# Mutating a minibinder against a Bacillales nucleotidyltransferase domain-containing protein

The target was a nucleotidyltransferase domain-containing protein from Bacillales.

Target sequence: MTAIKSSQLDFVVNVMKDFKYPWLFAGGWSIDLGIGKVTRDHEDVDICIFREHALEVLLYFSEWTIYVAIPGEGRLELCQTLKDLDPPRYGLHLHRDHDFIEILLTDRSEDNILFRKNHHISMNYKQFVQEDSLNRKYVAPEW

Starting minibinder sequence: MNEEFIEELFIRLREFGEEFVDEEDDPEAEEEVERLFDSIYEELKEEYGDDPEEARYIHRALRPMFERYLEQLKERRRR

Structure prediction before any mutation:
């Protein structure tokens, strides 16, 4: 079993090394990490952070410019306060020089991860969080 | 609780930045910024008396956030 090697993943691991709460690779990279091989070109890295830790995101990324995607409107707003991240907003675009990271805020209730479009659909935390041979955590690909 | 306190600091910085952007390059305005951040640090120390490292962490984060707000305000006014 060969671990995926990617400078994009290594960059994000380094950026997130001092973040004090759980975070997981998400989106296209979570699929490839689950398969164990790179299946396509990845332009961006998505990571998942639970919504209850959004304040720490703002503090940790204080040197980055943070935008929040406005659902249904196809536009971004500068994120200046925690209230700017109130649901239904969930997508953060983080820029610093030429670097870019996308954060997807994910809801949970205790150990149940809630599906954004329908909170009646859920997954247990232990099933949701997967880990590869290099101890990189990622969102279960079936999510 | 703590989120409400920090959110109010974010709002104060945004409001101050909107006033400060018209007074950039004024030495007295720059001194007001330093006094503001000193005052915020004293408030943080009171709120986080049991965790002074958290107060320092928050205080260090607020300055770059303020600078980002100012940069965005300047970009809007150049249009």
């Amino acid at each position: 079993m060969t671990a995926i090697k990617s400078s994009q993943l290594d960059f994000v691991v380094n950026v997130m090394k001092d973040f004090k709460y759980p975070w997981l690779f998400a989106g296209g990279w979570s699929i490839d990490l689950g398969i164990g091989k790179v299946t396509r070109d990845h332009e961006d890295v998505d990571i998942c952070i639970f919504r209850e830790h959004a304040l720490e995101v703002l503090l940790y990324f204080s040197e980055w410019t943070i935008y929040v995607a406005i659902p249904g409107e196809g536009r971004l707003e500068l994120c200046q306060t925690l209230k700017d991240l109130d649901p239904p907003r969930y997508g953060l675009h983080l820029h610093r020089d030429h670097d870019f990271i996308e954060i997807l805020l994910t809801d949970r209730s205790e150990d149940n991860i809630l599906f954004r479009k329908n909170h009646h659909i859920s997954m247990n935390y232990k099933q949701f969080v997967q880990e590869d041979s290099l101890n990189r955590k990622y969102v279960a690909p079936e999510w | 609780m703590n989120e409400e306190f920090i959110e109010e600091l974010f709002i104060r910085l945004r409001e101050f930045g909107e006033e400060f952007v018209d007074e950039e390059d004024d030495p007295e305005a720059e001194e007001e910024v330093e006094r503001l951040f000193d005052s915020i640090y004293e408030e943080l120390k009171e709120e986080y008396g049991d965790d002074p490292e958290e107060a320092r962490y928050i205080h260090r984060a607020l300055r770059p956030m303020f600078e980002r707000y100012l940069e965005q305000l300047k970009e809007r006014r150049r249009r």

Every structure and outcome here was predicted by computation, and none was measured.

## Design 1: Positions 34 and 68

Predicted affinity after mutating glutamate 34 to aspartate and arginine 68 to lysine stood above that of the starting binder. Position 34, in the binder's second helix, made no lasting contact with either side chain. In the third helix, Arg68 had only grazed the target's Ser62, Glu63, Trp64 and Thr65, whereas Lys68 settled against Glu63.

Lysine keeps the positive charge in a smaller group, which may have fitted better beside this acidic loop residue, but neither mutation was tested alone. Both were carried forward as the baseline for later comparisons.

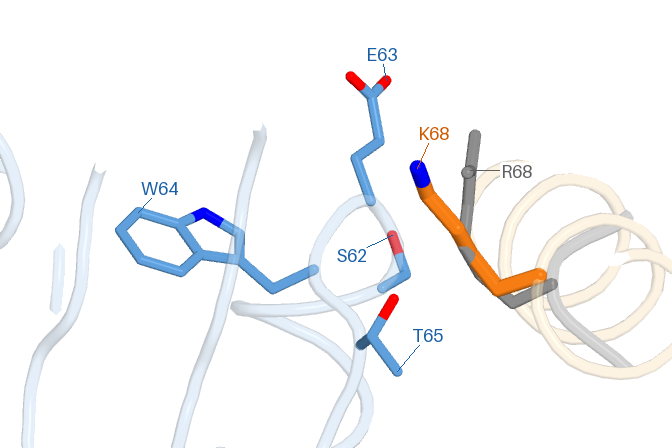
Arginine 68 to lysine, with the old side chain gray, the new one orange, and target residues Ser62, Glu63, Trp64 and Thr65 blue. Dashes in these pictures mark polar contacts in a single prediction; the discussion ignores those that don't recur across predictions.

## Design 2: Positions 7 and 54

Glutamate 7 to arginine with glutamate 54 to aspartate: a far worse binder, by prediction. In the binder's first helix, Glu7 had rested against the target's Thr81 and Leu82 and hydrogen-bonded to the backbone of Leu82 and Lys83. Binder Glu54, in the third helix, had only brushed target Lys20.

The variant could not be placed reliably on the target. Arginine cannot accept hydrogen bonds as glutamate does, making position 7 the likelier cause, though the pairing left that unproven.

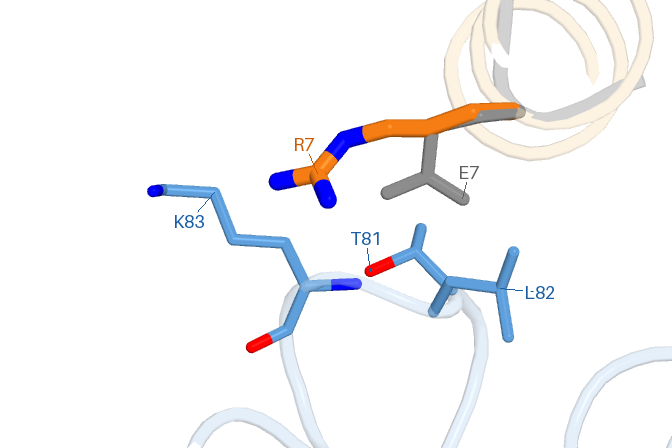
Glutamate 7 to arginine, overlaid on the baseline pose beside target Thr81, Leu82 and Lys83.

## Design 3: Position 11

The isoleucine 11 to asparagine variant was expected to bind less tightly than the baseline. Ile11, in the binder's first helix, had lightly touched target Thr81, and Asn11 made no consistent contact. Binder Glu7, Phe10 and Arg14 also lost their packing against target Thr81, Leu59 and Gln80, respectively. The hydrophobic isoleucine may have helped to position its neighbors.

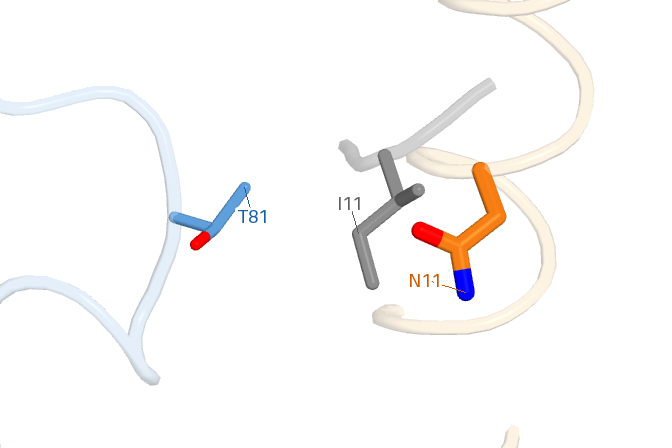
Isoleucine 11 to asparagine, with target Thr81.

## Design 4: Positions 7 and 68

Introduced together, glutamate 7 to glutamine and lysine 68 to threonine severely compromised predicted affinity. No dependable binding arrangement emerged. The mutations removed both the negative charge facing the backbone of target Leu82 and Lys83 and the positive charge beside target Glu63. Either loss could have mattered.

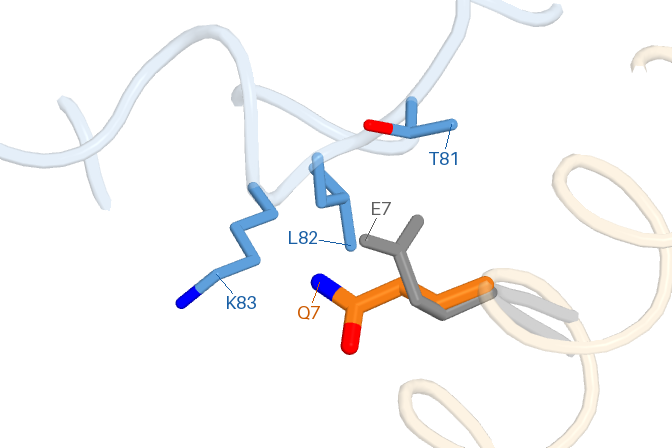
Glutamate 7 to glutamine, overlaid on the baseline pose beside target Thr81, Leu82 and Lys83.

## Design 5: Position 68

Lysine 68 to tyrosine rendered the binder far less potent at binding, according to the prediction. Lys68 had lain against target Glu63, but Tyr68 met target Pro22 and Tyr21, with the binder in a different pose. The bulky, uncharged ring may have been a poor fit for the original polar site.

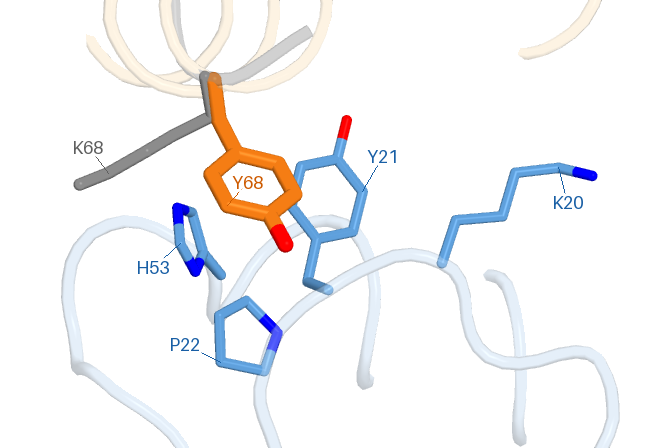
Lysine 68 to tyrosine, with the old binder overlaid on the new pose near target Lys20, Tyr21, Pro22 and His53.

## Design 6: Positions 1 and 7

With methionine 1 to alanine and glutamate 7 to lysine, the binder was predicted to hold the target much more loosely. Its placement became uncertain. Met1, at the binder's N-terminus, had covered target Leu55 and Leu59, and alanine offers much less hydrophobic surface. Lysine reversed the charge at position 7 and removed its side-chain hydrogen-bond acceptors. Suspicion again fell on that position, although it was not isolated.

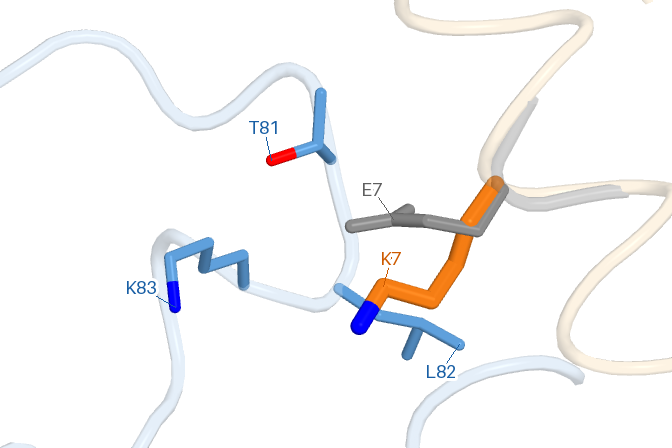
Glutamate 7 to lysine, overlaid on the baseline pose beside target Thr81, Leu82 and Lys83.

## Design 7: Position 10

Computed affinity after phenylalanine 10 to threonine stood far below the baseline's. From the binder's first helix, Phe10 had reached target Leu55, Leu58, Leu59 and Thr81. Thr10 only skimmed target Gln80 and Thr81, and binder Arg14 lost its contact with Gln80. Threonine was probably too short and polar for this leucine-rich surface, and its beta-branching is also unfavorable in helices.

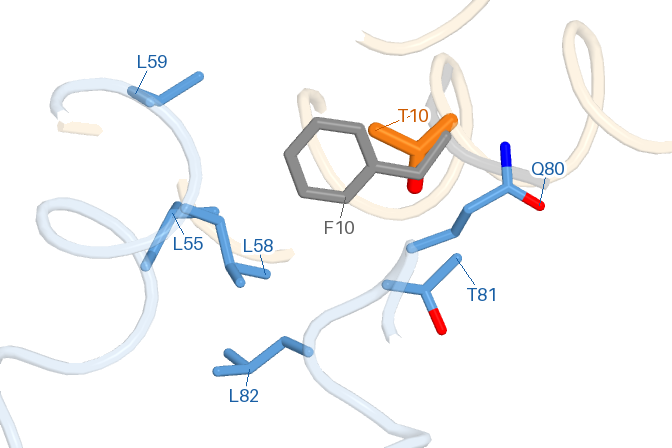
Phenylalanine 10 to threonine, among target Leu55, Leu58, Leu59, Gln80 and Thr81.

## Design 8: Positions 65 and 72

Methionine 65 to glutamate with glutamine 72 to asparagine: a much weaker predicted binder. Both sit in the binder's third helix, where Met65 had contacted target Leu58 and Ser62, and Gln72 had hydrogen-bonded to target Tyr67 while leaning on Leu78. The variant gave no trustworthy complex. A charge beside a leucine could have been costly, as could the shorter reach of asparagine.

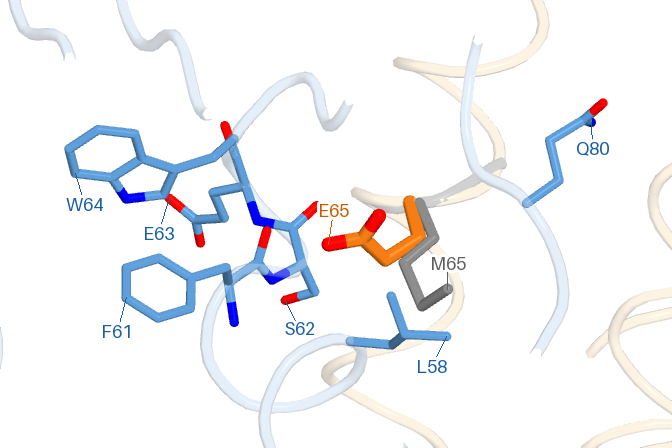
Methionine 65 to glutamate, overlaid on the baseline pose near target Leu58, Phe61, Ser62 and Trp64.

## Design 9: Positions 7 and 10

The variant combining glutamate 7 to tryptophan and phenylalanine 10 to isoleucine was expected to bind far less tightly than the baseline. Trp7 still lay against target Thr81 and Leu82 but lacked the backbone hydrogen bonds, while Ile10 scarcely reached target Leu55. Binder Glu3 also lost target Leu82, and binder Ile58 lost target Leu59. Polar and hydrophobic contacts suffered together, so neither mutation could take sole blame.

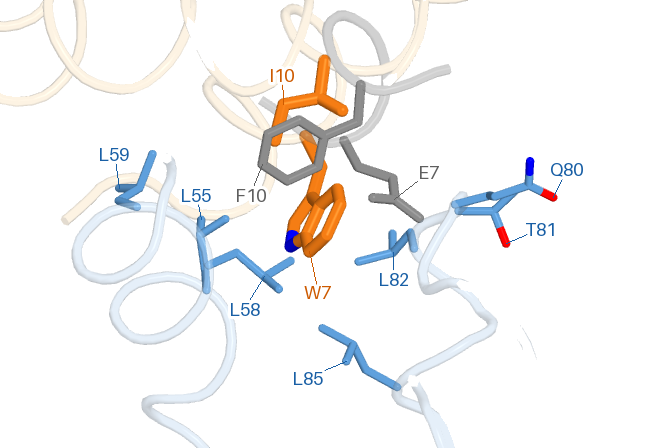
Glutamate 7 to tryptophan and phenylalanine 10 to isoleucine, with target Leu55, Leu58, Leu59, Thr81 and Leu82.

## Design 10: Position 54

Introduced into the binder, glutamate 54 to lysine roughly conserved predicted affinity. Glu54 had made only glancing contact with target Lys20, and Lys54 found no regular partner. Tolerance of a charge reversal suggested that this pairing contributed little. The mutation was not kept.

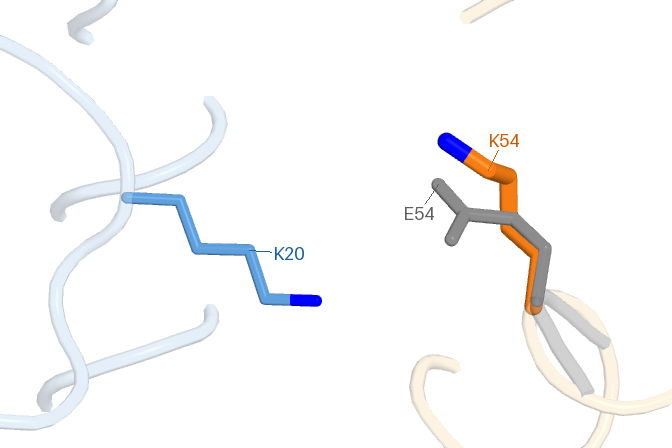
Glutamate 54 to lysine, with target Lys20.

## Design 11: Position 3

Glutamate 3 to aspartate made the binder less potent in modelled binding. Glu3, early in the first helix, had spanned target Leu55 and Leu82. Asp3 reached only Leu82, and binder Met1 lost its contact with target Leu59. Aspartate holds its charge closer to the backbone and favors helices less, which may have unsettled this end of the binder.

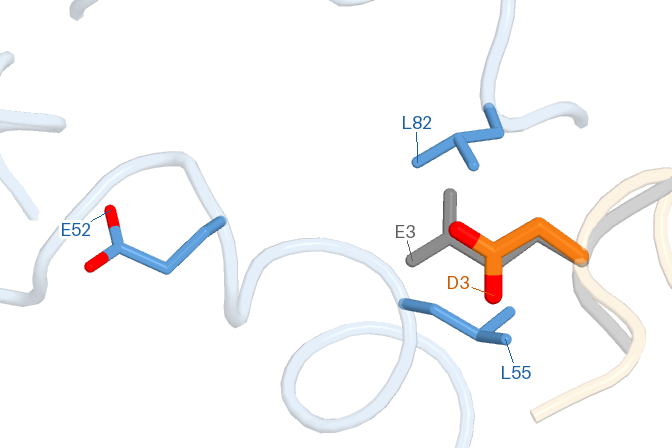
Glutamate 3 to aspartate, near target Glu52, Leu55 and Leu82.

## Design 12: Position 65

With methionine 65 to glutamate alone, the binder was computed to bind much more loosely. As in design 8, no reliable pose emerged, so this mutation was damaging enough without the change at position 72. The likely reason was the cost of burying a carboxylate where nonpolar methionine had met target Leu58 and Ser62.

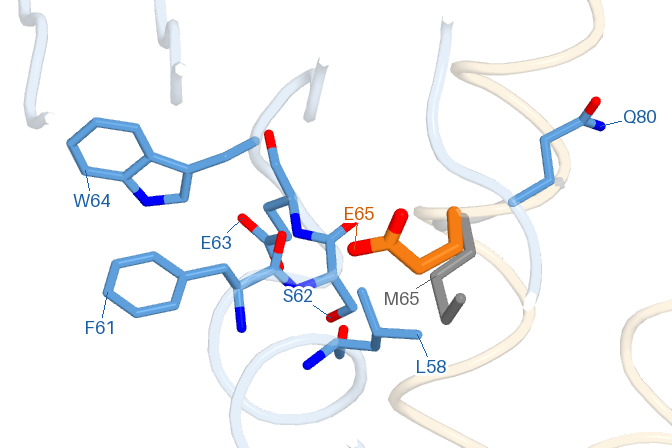
Methionine 65 to glutamate, superimposed on the baseline pose with target Leu58, Ser62, Glu63 and Gln80.

## Design 13: Position 57

Predicted affinity after tyrosine 57 to lysine fell below the baseline's. Tyr57, in the binder's third helix, had hydrogen-bonded to target Glu56 and rested across Glu56 and Leu59. Lys57 instead put its positive charge near target Lys20, and binder Met1 came away from target Leu55 and Leu59. Lost packing and charge repulsion probably both contributed.

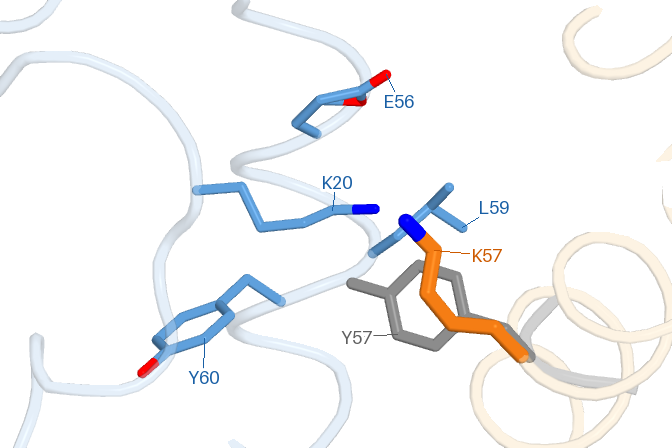
Tyrosine 57 to lysine, with target Lys20, Glu56, Leu59 and Tyr60.

## Design 14: Position 69

Tyrosine 69 to asparagine: a better binder, by prediction. Both side chains reached from the third helix to target Leu78 and Gln80, so the new contacts lay elsewhere. Binder Met65 gained packing against target Leu59 and a backbone-to-backbone hydrogen bond with target Ser62, which binder Lys68 now touched too.

The smaller side chain may have let the helix sit more snugly. This mutation joined those of design 1 in the new baseline.

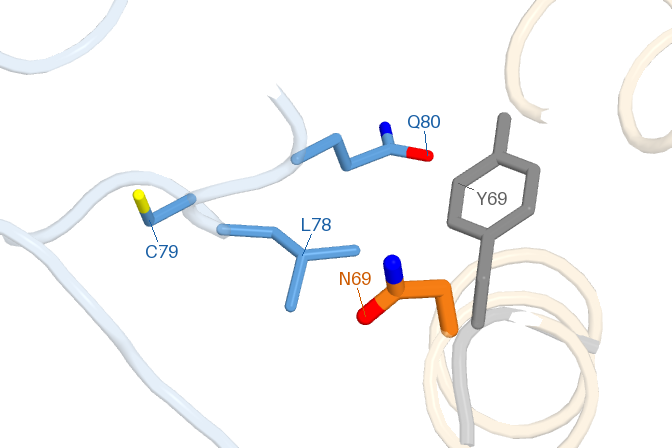
Tyrosine 69 to asparagine, beside target Leu78, Cys79 and Gln80.

## Design 15: Position 10

The phenylalanine 10 to leucine variant was expected to bind about as well as the new baseline. Leu10 kept target Thr81 but gave up Leu55, Leu58 and Leu59, while binder Ile11 and Arg14 gained contacts with Thr81.

Those gains may have compensated. Lost leucine contacts alone therefore seemed insufficient to explain design 7, and leucine's greater hydrophobicity and liking for helices may have set it apart from threonine. The baseline retained Phe10.

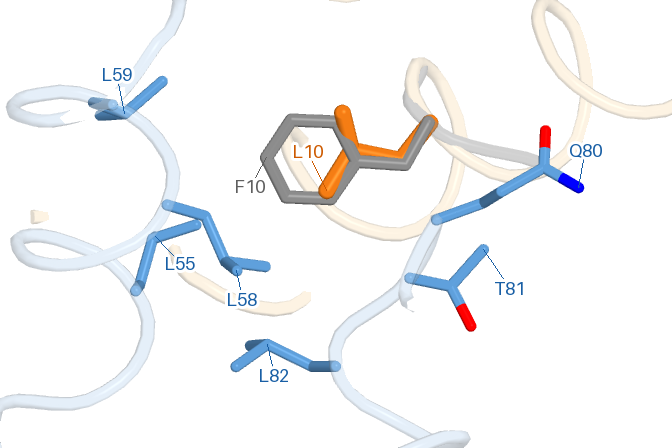
Phenylalanine 10 to leucine, among target Leu55, Leu58, Leu59 and Thr81.

## Design 16: Position 1

Introducing methionine 1 to phenylalanine compromised predicted affinity. Phe1 kept target Leu55 and Leu59 and added Lys20 and Glu56. However, binder Lys68 lost its packing against target Ser62 and Trp64 and its hydrogen bond to the Trp64 backbone. The ring may have shifted the binder, though the contacts did not establish a cause.

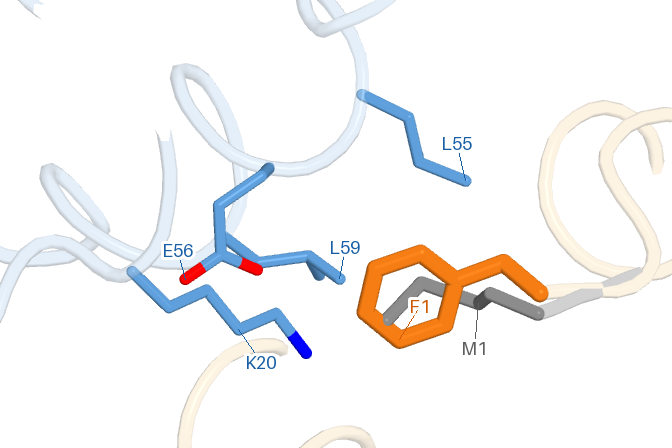
Methionine 1 to phenylalanine, with target Lys20, Leu55, Glu56 and Leu59.

## Design 17: Position 7

Glutamate 7 to aspartate left the binder about equally potent in modelled binding. Asp7 preserved the packing against target Thr81 and Leu82 and the hydrogen bonds to the backbone of Leu82 and Lys83. Binder Ile11 gained target Thr81, while binder Met65 lost target Leu59, and binder Lys68 lost target Ser62 and the Trp64 hydrogen bond.

Set beside the other substitutions here, this suggested that the carboxylate mattered more than side-chain length. Glu7 stayed in the baseline.

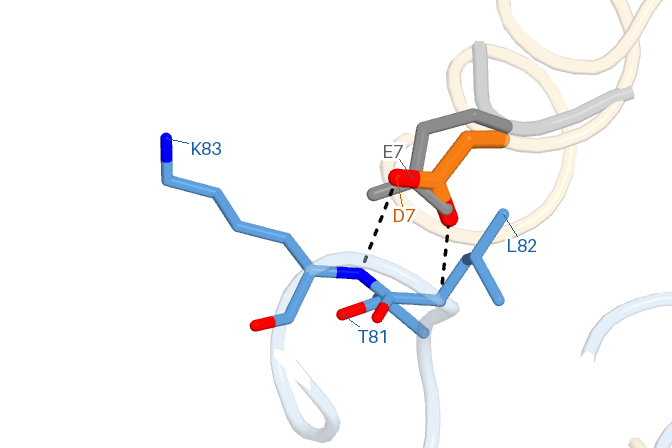
Glutamate 7 to aspartate, beside target Thr81, Leu82 and Lys83.

## Design 18: Positions 39 and 49

With serine 39 to glutamate and glycine 49 to proline, the binder was predicted to bind much like the baseline. Neither position, in the second helix and a loop respectively, engaged the target before or after. Binder Lys68 lost the same contacts as in design 16, so those losses alone were unlikely to explain that earlier decline. Neither mutation was kept.

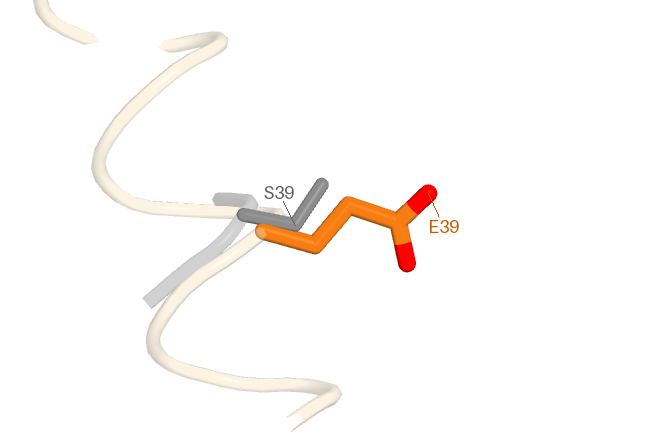
Serine 39 to glutamate, with no target residue near enough to draw.

## Design 19: Position 3

Computed affinity after glutamate 3 to alanine stood roughly level with the baseline's. Ala3 only grazed target Leu55 and Leu82, which Glu3 had lain against, and binder Lys68 lost target Ser62. Since small, helix-friendly alanine was tolerated, aspartate's problem in design 11 was probably charge placement or helix stability rather than reach. The baseline kept Glu3.

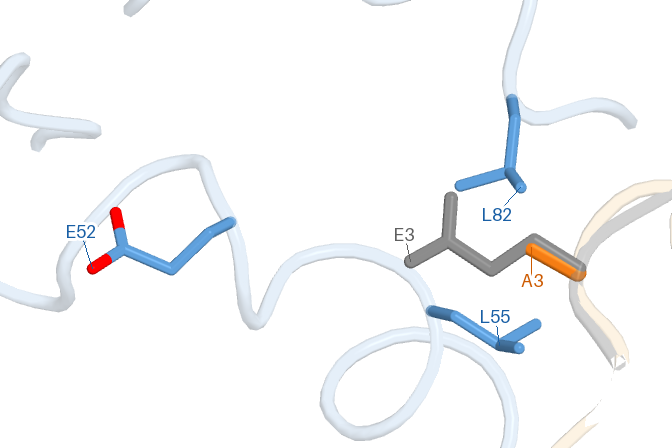
Glutamate 3 to alanine, near target Glu52, Leu55 and Leu82.

## The final binder

Design 14 was the best overall, with predicted binding far better than the starting binder's. It carried glutamate 34 to aspartate, arginine 68 to lysine and tyrosine 69 to asparagine.

Final sequence: MNEEFIEELFIRLREFGEEFVDEEDDPEAEEEVDRLFDSIYEELKEEYGDDPEEARYIHRALRPMFEKNLEQLKERRRR

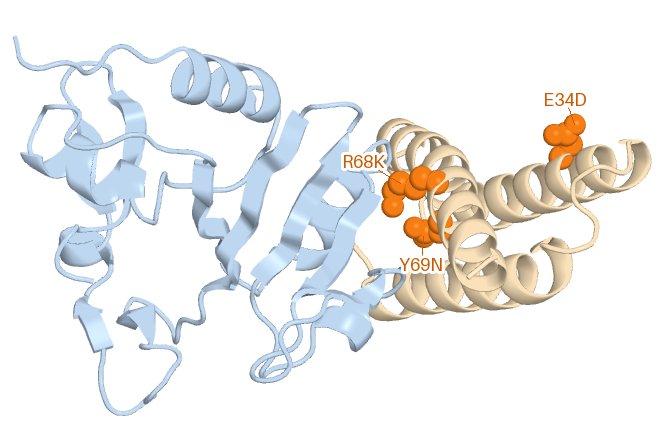
The final complex, with the target pale blue, the binder pale orange, and side chains that differ from the start as orange spheres.

## What this target wants from a binder

The predictions favored nonpolar cover for the target's Leu55, Leu58 and Leu59, supplied by binder Phe10, Tyr57 and Met65 with help from Met1, Ile6, Ile58 and Ala61. Position 10 also accepted leucine. At binder position 7, they favored glutamate or aspartate, hydrogen-bonded to the backbone of target Leu82 and Lys83.

Along the target stretch from Ser62 to Thr65, the preferred arrangement used binder Lys68, with the compact Asn69 against target Leu78 and Gln80, and binder Gln72 hydrogen-bonded to target Tyr67.

The predictions argued against glutamate at binder position 65, threonine at 10 and tyrosine at 68, and less strongly against lysine at 57, asparagine at 11, aspartate at 3 and phenylalanine at 1. Every design lacking an acid at position 7 fared far worse, though each carried a second mutation. Overall, the favored binder kept that acid, preserved its hydrophobic cover of the target's leucines, and avoided bulky rings at positions 68 and 69.